# A nanobody against ribosomal protein uL23

A phenylalanine ends the target chain, taken from the bacterial large ribosomal subunit protein uL23. In the starting complex, all three binding loops (CDRs) of a nanobody met at this residue. The structures and effects described here came from computation, and none was measured by experiment.

Target sequence: MDSSYVIKKPLLTEKSTVEMETGRYSFEVDRRASKTDIKEAVEALYGVKVEGVQTQVRKERERRTRFGYVKPSPTKKAIVRLREGDVIELF

Starting nanobody: QVQLVESGGGLVQAGGSLRLSCAASGFTYASQVGAWFRRAPGKEREFVAAIGLDRDKTYYADSVKGRFTISRDHAKNTVSLQMNSLRPEDTAVYYCAATEIARPNTGKKIFEMYWGQGTRVTVSA

Here is the predicted structure of the unmutated complex.
């Protein structure tokens, strides 16, 4: 899977920002992406070595709209752990 | 010593606008202020906006997308947050944030996060 398609955006929360100090970075990723796809994409995009990937698929609740019920597509979160000494400069 | 100083907070009516600014100084290594977070009473601090180092790519929380605009002035080492169409749920203390990444010749990178003291934004109904 193409690297630019795998990583959708960084997930920036207070918790994920604190975790960055220990080399852990959270991303929203394509739901079809495997852990291997995510590792390769992060390594290619940021020039770092990934030592681990954890993933979680989240389902959002259905929402009522004026056009009826809509079920949003599931999202996938990835937490990547980098080799000691590697960092990603998100901001 | 690293210092982040926010300004621009205040009281505004719903639908109004405010512009926050954050000036950063005291970094040992080249670093830039690049993010805004906020904390509403009784809640955890949440992400609002960031502007990245690579081509100034911007990121926004879904709750503010389309209403807030983050920008950076590299010459002044400042970051700003233009807040339009404000809603009462935007009421919070707003914090700017910066990272400093040192790359000494030892090959070990040092990552530090810095936070300002915050500026209060109150949006009345």
């Amino acid at each position: 899977m193409d690297s630019s398609y795998v990583i959708k955006k960084p997930l920036l929360t207070e918790k994920s920002t604190v975790e960055m100090e220990t080399g852990r970075y959270s991303f929203e990723v394509d739901r079809r992406a495997s852990k291997t796809d995510i590792k390769e994409a992060v390594e290619a995009l940021y020039g770092v070595k990934v030592e681990g990937v954890q993933t979680q698929v989240r389902k959002e609740r259905e929402r009522r709209t004026r056009f009826g019920y809509v079920k949003p597509s599931p999202t996938k979160k990835a937490i990547v752990r980098l080799r000691e000494g590697d960092v990603i400069e998100l901001f | 010593q690293v210092q982040l100083v926010e300004s621009g907070g205040g009281l505004v009516q719903a639908g109004g606008s405010l512009r926050l600014s954050c000036a950063a100084s005291g970094f040992t290594y080249a670093s830039q202020v690049g993010a805004w977070f906020r904390r509403a009473p009784g809640k955890e601090r949440e992400f609002v906006a960031a502007i990245g180092l690579d081509r100034d790519k911007t990121y926004y929380a879904d709750s503010v997308k389309g209403r807030f605009t983050i920008s950076r002035d590299h010459a002044k080492n400042t970051v700003s947050l233009q807040m339009n169409s404000l809603r009462p749920e935007d009421t919070a203390v707003y914090y700017c944030a910066a990272t400093e990444i040192a790359r000494p010749n030892t090959g070990k990178k040092i990552f530090e996060m810095y936070w300002g003291q915050g500026t209060r934004v109150t949006v009345s109904a």

Numbering runs sequentially along each chain, without an antibody scheme. Residues belong to the nanobody unless assigned to the target. Each mutant was made from, and compared with, the best design so far, called the working design.

## Lys109→Asn

Lys109 of CDR3 lay against target Gly85, Asp86 and Val87. In the model, the Asn variant seemed to bind about as strongly as the working design, and it was set aside. Asn hydrogen-bonded to the backbone of target Gly85 but left target Asp86, while Arg45 lost a backbone hydrogen bond to target Glu14. Gains and losses may have cancelled.

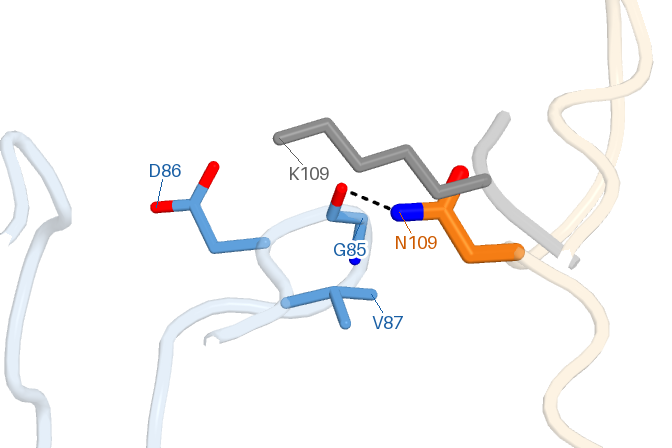
Lys109→Asn beside target Gly85, Asp86 and Val87, with the old side chain gray, the new one orange and target residues blue. Each close-up shows one of several predicted models, with close polar atoms joined by dashes; a bond that most other predictions lack is treated as absent in the text.

## Ser31→Ile, Gln32→Asn and Glu112→Lys

Ser31 and Gln32 of CDR1 and Glu112 of CDR3 had no lasting contact with the target. The predicted outcome was a gain of affinity, and this mutant became the working design. Ile31 made no steady contact, Asn32 grazed target Glu89 and Phe91, and Lys112 grazed target Glu21. Reversing a negative charge near an acidic surface may have helped, but no substitution was tested alone.

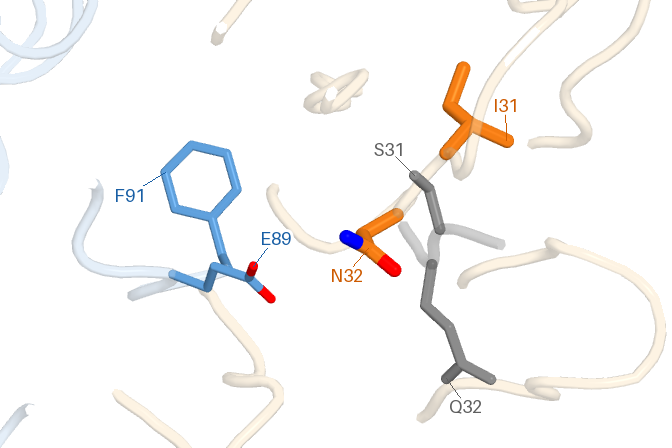
Gln32→Asn and Ser31→Ile, with target Glu89 and Phe91.

## Leu53→Arg and Ala97→Gly

Leu53 of CDR2 rested on target Glu89, and Ala97 of CDR3 brushed target Phe91. This pair of substitutions tended to leave predicted binding alone and was not kept. Arg53 added a salt bridge to target Glu89, while Gly97 lost touch with the target. The cost of taking charges out of water may have offset the bridge.

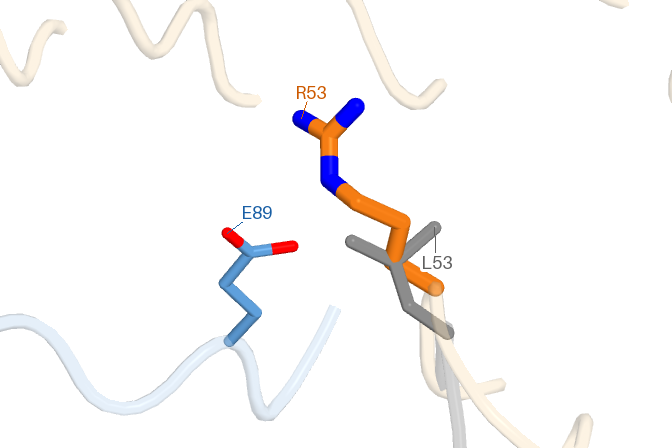
Leu53→Arg beside target Glu89.

## Val33→Phe

Val33 of CDR1 made no steady target contact. Following its replacement by Phe, the complex was predicted to be less stable, and Val stayed. The mutant could not be placed reliably on the target, so its contacts offered no explanation.

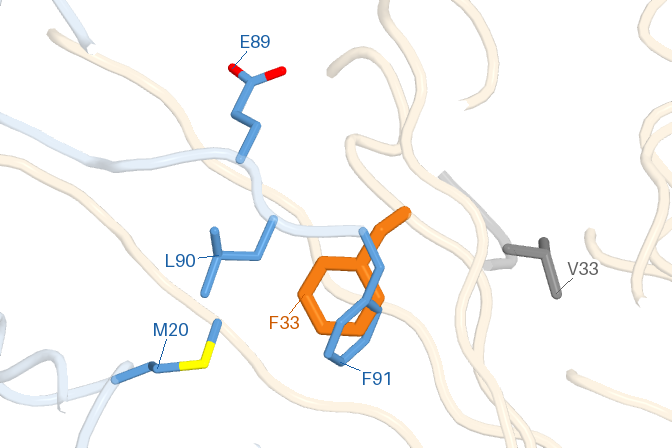
Val33→Phe laid onto the earlier design's pose, with target Met20, Glu89, Leu90 and Phe91.

## Tyr59→His

Tyr59 of CDR2 covered target Pro10 and Leu12. The His variant appeared to match the working design in computed affinity and was not adopted. His covered the same residues, suggesting that a smaller ring sufficed.

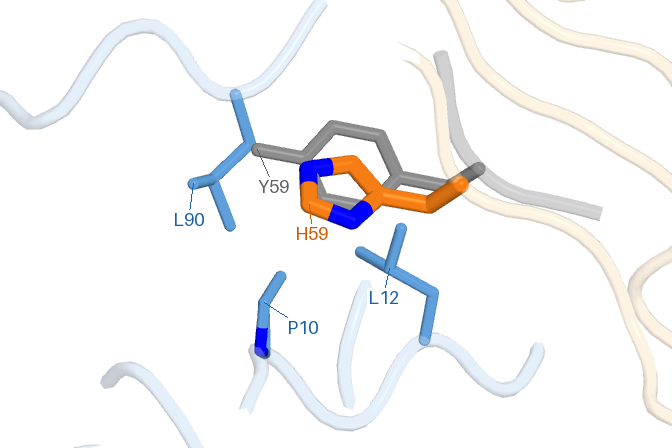
Tyr59→His, with target Pro10, Leu12 and Leu90.

## Met113→Val

Met113 of CDR3 touched target Thr17, Glu21 and Phe91, with a backbone hydrogen bond to that glutamate. The prediction for Val was a large gain of affinity, and it was carried forward. Val kept the hydrogen bond and the packing on the target helix but gave up target Phe91, against which Ala97 now settled. Lys109 also bonded to the backbone of target Gly85. A compact, nonpolar side chain probably let its neighbours approach more closely, and it had less flexibility to lose than Met.

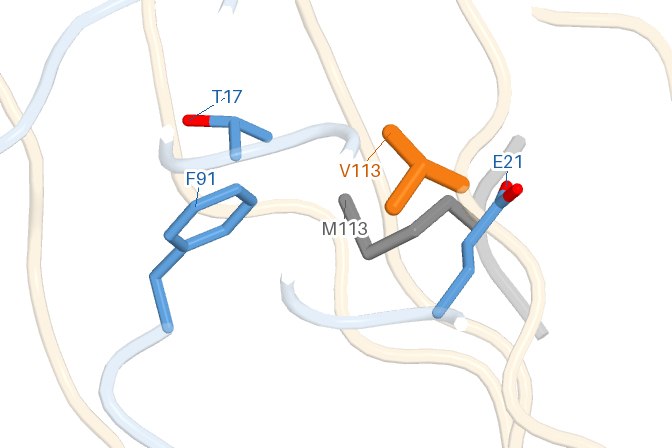
Met113→Val, with target Thr17, Glu21 and Phe91.

## Ile101→Leu and Phe111→Ile

In CDR3, Ile101 lay on target Glu89, and Phe111 spanned target Met20, Glu21 and Val87. Together the substitutions tended to improve modelled binding, and both entered the working design. Leu101 and Ile111 converged on target Val87, while Lys109 loosened from target Gly85. A snug aliphatic cluster may have been worth more than the ring's wider reach, although the two contributions were not separated.

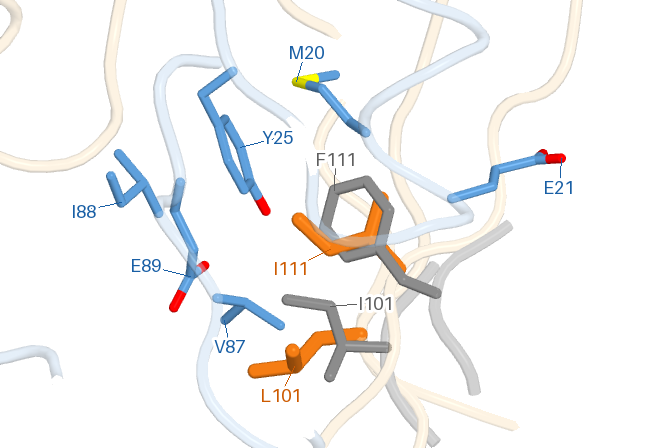
Phe111→Ile and Ile101→Leu, with target residues including Met20, Glu21, Val87 and Glu89.

## Ala35→Val, Ala50→Phe and Thr99→Ser

Ala35, Ala50 and Thr99, one from each CDR, surrounded target Phe91, and Thr99 hydrogen-bonded to its backbone. After these substitutions, the modelled complex was less stable, and they were dropped. Ser99 preserved the bond, Val35 and Phe50 reached target Leu12, and Phe50 also met target Pro10. However, Tyr59 lost its packing on target Leu12, as did Ala97 on target Phe91. The added bulk may have displaced a better fit.

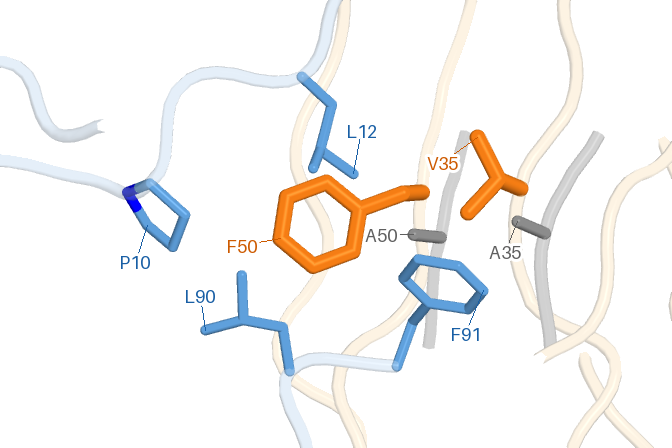
Ala50→Phe and Ala35→Val, with target Pro10, Leu12, Leu90 and Phe91.

## Ile51→Val

Ile51 of CDR2 only skimmed target Leu90 and Phe91. The Val variant seemed, by computation, to bind about as well as the working design, which stood. Val made the same marginal contacts, so the missing carbon presumably mattered little.

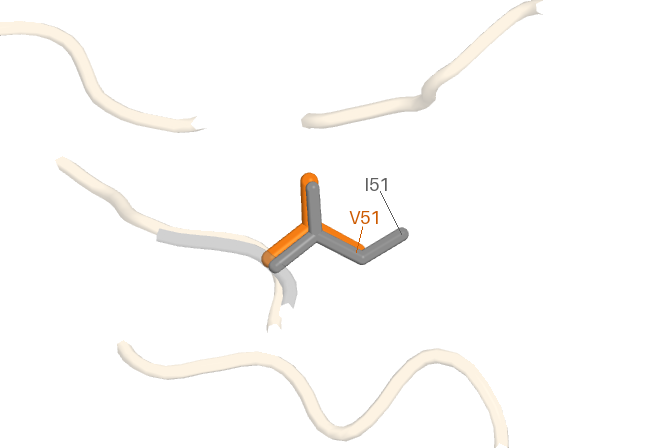
Ile51→Val, with no target residue close enough to be drawn.

## Val33→Phe and Lys109→Arg

Val33 had no steady partner, and Lys109 by now only brushed target Gly85, Asp86 and Val87. The predicted result was a loss of affinity, and neither substitution was kept. Arg109 leaned on target Val87, Phe33 found no lasting contact, and Ala97 lost its packing on target Phe91. Given its earlier result alone, Phe33 was the likelier cause.

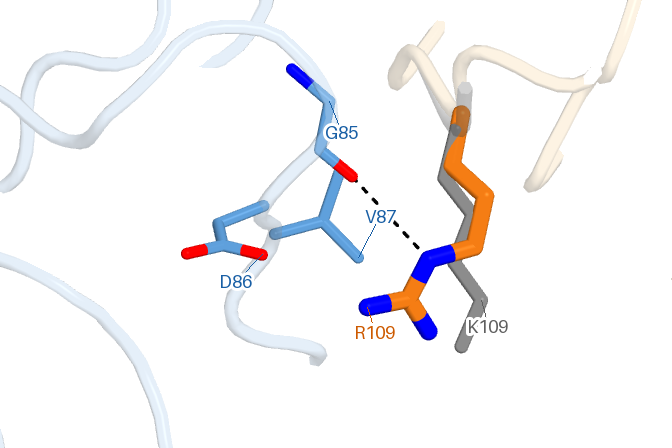
Lys109→Arg, with target Gly85, Asp86 and Val87.

## Lys109→Arg

Here Lys109, at the edge of that same target loop, was replaced on its own. Arg tended to leave computed affinity unchanged and was not retained. It lay against target Val87 and bonded to the backbone of target Gly85, apparently to little profit. This pointed further to Phe33 as the liability in the preceding pair.

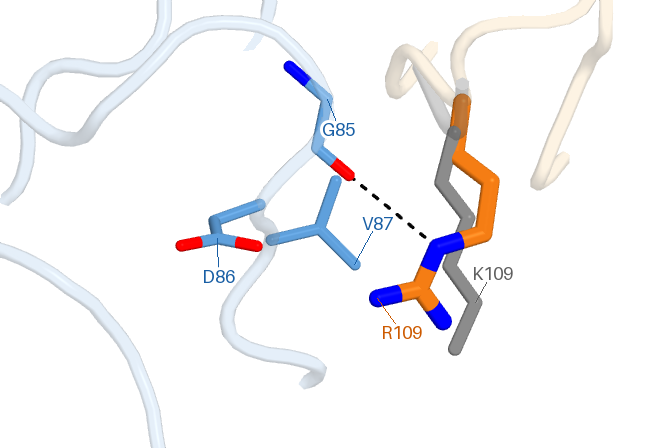
Lys109→Arg beside target Gly85, Asp86 and Val87.

## Tyr59→Ile, Lys109→Arg and Ile110→Arg

Tyr59 covered target Pro10 and Leu12, while Lys109 and Ile110 of CDR3 grazed the loop around target Val87. With all three replaced, the complex was predicted to be about equally stable, and the working design remained. Ile59 kept the tyrosine's contacts, Arg109 rested on target Val87, and Arg110 formed a salt bridge with target Glu84. Again a new ion pair brought no evident benefit, perhaps because water competed for the charges.

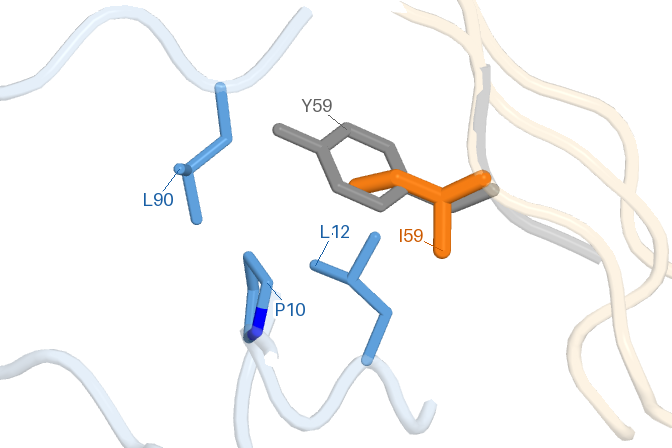
Tyr59→Ile, with target Pro10, Leu12 and Leu90.

## Val33→Phe

Val33, still without a steady target contact, was now replaced alone in the updated working design. In the model, the Phe variant seemed to bind less strongly, and it was discarded. The ring made no lasting contact, although Asn32 gained a hydrogen bond to target Glu89. The contacts did not explain the loss, which may have reflected an altered CDR1 shape.

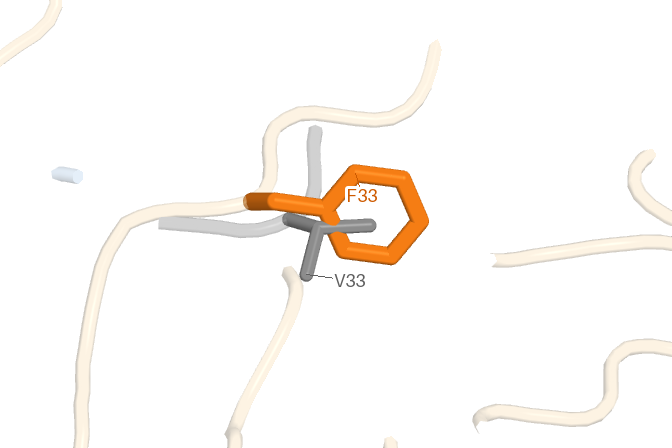
Val33→Phe, with no target residue near enough to be drawn.

## Thr99→Val, Leu101→Val and Val113→Asn

In CDR3, Thr99 bonded to the backbone of target Phe91, Leu101 lay on target Val87, and Val113 sat against target Thr17 and Glu21. The computed outcome was a large loss of affinity, and the mutant was rejected. Val99, lacking a hydroxyl, lost the bond, and Val101 shifted to target Glu89. Asn113 added hydrogen bonds to the target helix, but Ala97 lost its packing on target Phe91. The missing hydroxyl, the disrupted aliphatic cluster or burial of a polar amide could each have been responsible.

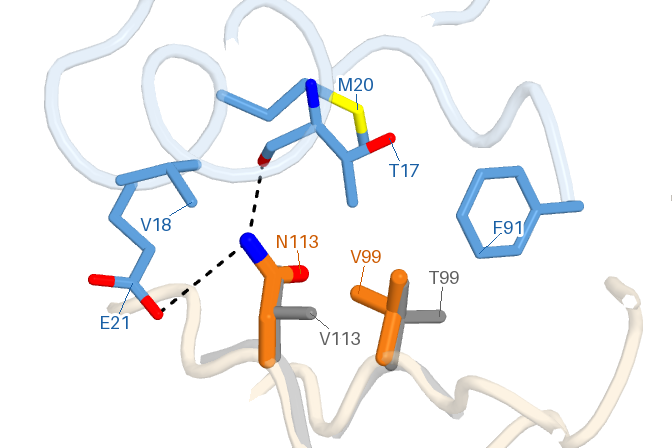
Val113→Asn and Thr99→Val, with target Thr17, Val18, Met20, Glu21 and Phe91.

## Leu53→Met

Leu53 lay along target Glu89. Met tended to make no difference to predicted binding, so Leu stayed. Met made the same contact, as Arg had, suggesting that several long side chains could supply this packing.

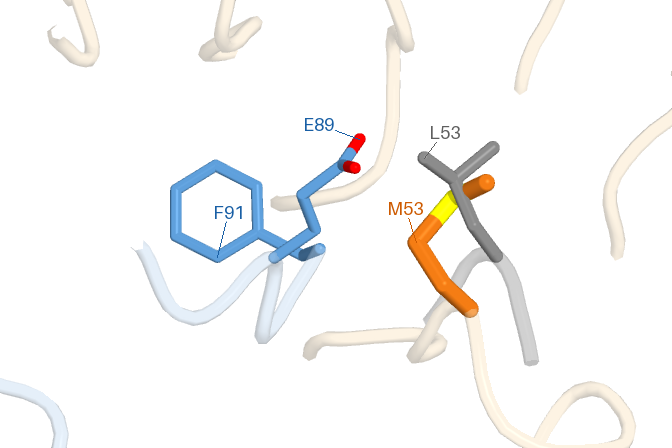
Leu53→Met, with target Glu89 and Phe91.

## Val33→Phe and Lys108→Arg

Val33 lacked a steady contact, whereas Lys108 of CDR3 rested on target Glu84 and Gly85. Following both substitutions, the modelled complex was less stable, and neither was adopted. Arg108 formed a salt bridge with target Glu84. Phe33 now reached target Glu89 and Phe91, but Ala97 lost its hold on the latter. The new ring probably cost more than its contacts returned.

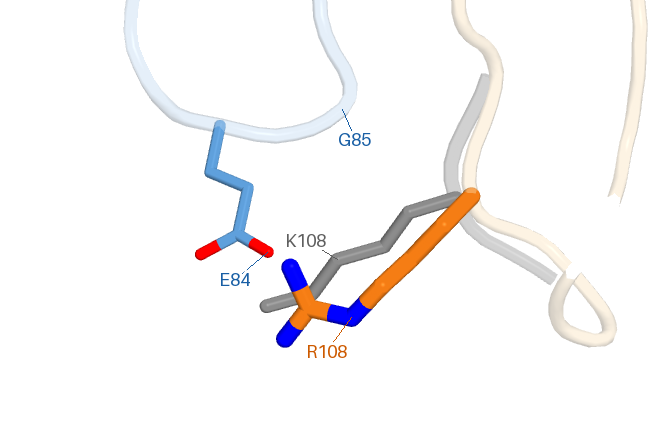
Lys108→Arg, with target Glu84 and Gly85.

## Val33→Phe and Tyr59→Ile

Tyr59 lay over target Pro10 and Leu12, and Val33 had no regular partner. This variant appeared to bind more weakly in the model and was set aside. Phe33 met target Met20 and Phe91, and Ile59 added target Phe91 to the tyrosine's contacts. Meanwhile Ala35 and Ala97 lost that ring, and Leu53 lost target Glu89. Since Ile59 had been tolerated in another combination, Phe33 again looked responsible.

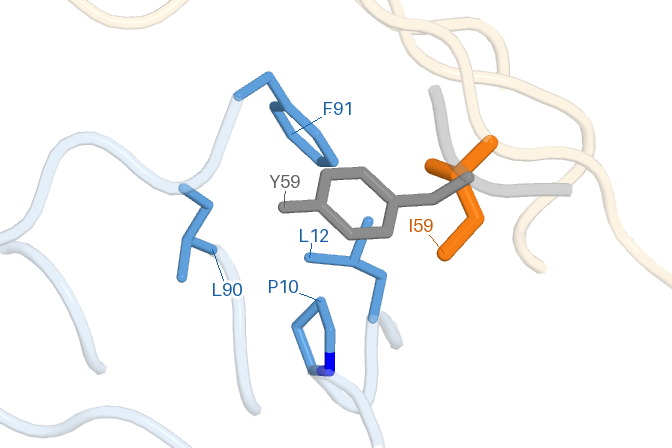
Tyr59→Ile, with target Pro10, Leu12, Leu90 and Phe91.

## Asn32→Leu, Ala98→Leu and Ile110→Phe

All three residues made only glancing contacts: Asn32 with target Glu89 and Phe91, Ala98 of CDR3 with target Phe91, and Ile110 with target Val87. The prediction was a large loss of affinity, and the mutant was dropped. Leu32 settled on target Glu89, Leu98 had no steady contact, and Phe110 remained marginal. Ala35 and Ala97 lost their packing on target Phe91, which now met Val33 and Tyr59. Added bulk may have distorted the seat for this ring, but no single substitution could be blamed.

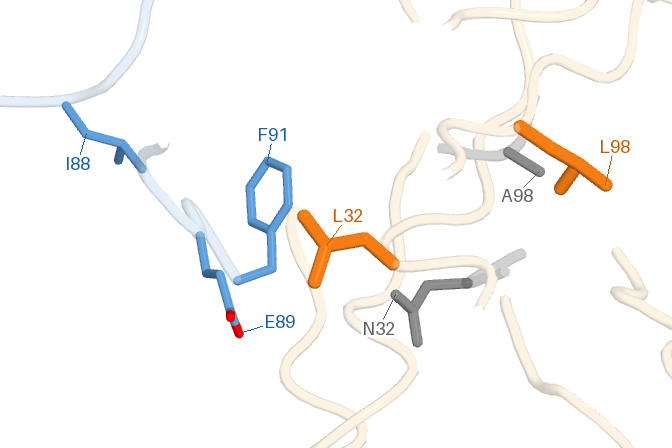
Asn32→Leu and Ala98→Leu, with target Ile88, Glu89 and Phe91.

## The resulting design

The best design carried Ser31→Ile, Gln32→Asn, Ile101→Leu, Phe111→Ile, Glu112→Lys and Met113→Val. It was predicted to bind far better than the start, and its interface was modelled with confidence.

Final nanobody: QVQLVESGGGLVQAGGSLRLSCAASGFTYAINVGAWFRRAPGKEREFVAAIGLDRDKTYYADSVKGRFTISRDHAKNTVSLQMNSLRPEDTAVYYCAATELARPNTGKKIIKVYWGQGTRVTVSA

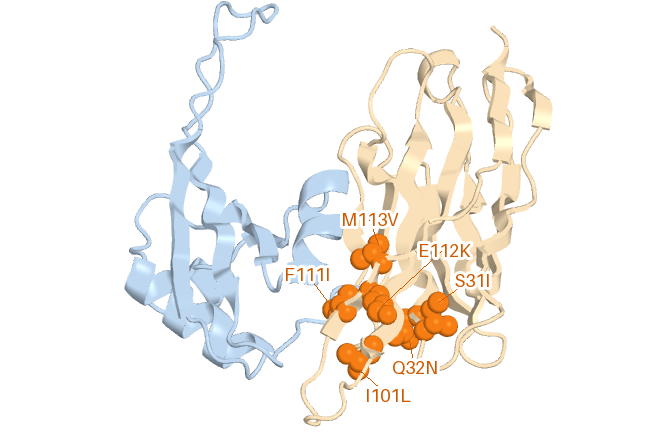
The whole final complex, with the target pale blue, the nanobody pale orange and side chains that differ from the start as orange spheres.

## What the target wanted from a binder

The predictions favored a seat of small residues for target Phe91, made of Ala35, Ala50 and Ala97, with a hydroxyl at position 99 to bond to the target backbone. Compact, nonpolar Val113 against target Thr17 and Glu21 gave the clearest single gain, and the aliphatic pair Leu101 and Ile111 suited target Val87. Framework residues Phe37, Arg45, Phe47 and Trp115 completed the interface around target Leu12 to Thr17, including a salt bridge from Arg45 to target Glu14, but were never varied.

Positions 51, 53, 59 and 109 tolerated alternatives, and no mutant that added a salt bridge to target Glu84 or Glu89 improved predicted affinity. The predictions disfavored Phe at position 33 in every setting, as well as combinations that enlarged residues 35, 50 or 98 and the joint replacement of Thr99, Leu101 and Val113. Most weaker mutants had lost the packing of Ala97 on target Phe91, which suggested that preserving the fit around this ring mattered more than adding contacts.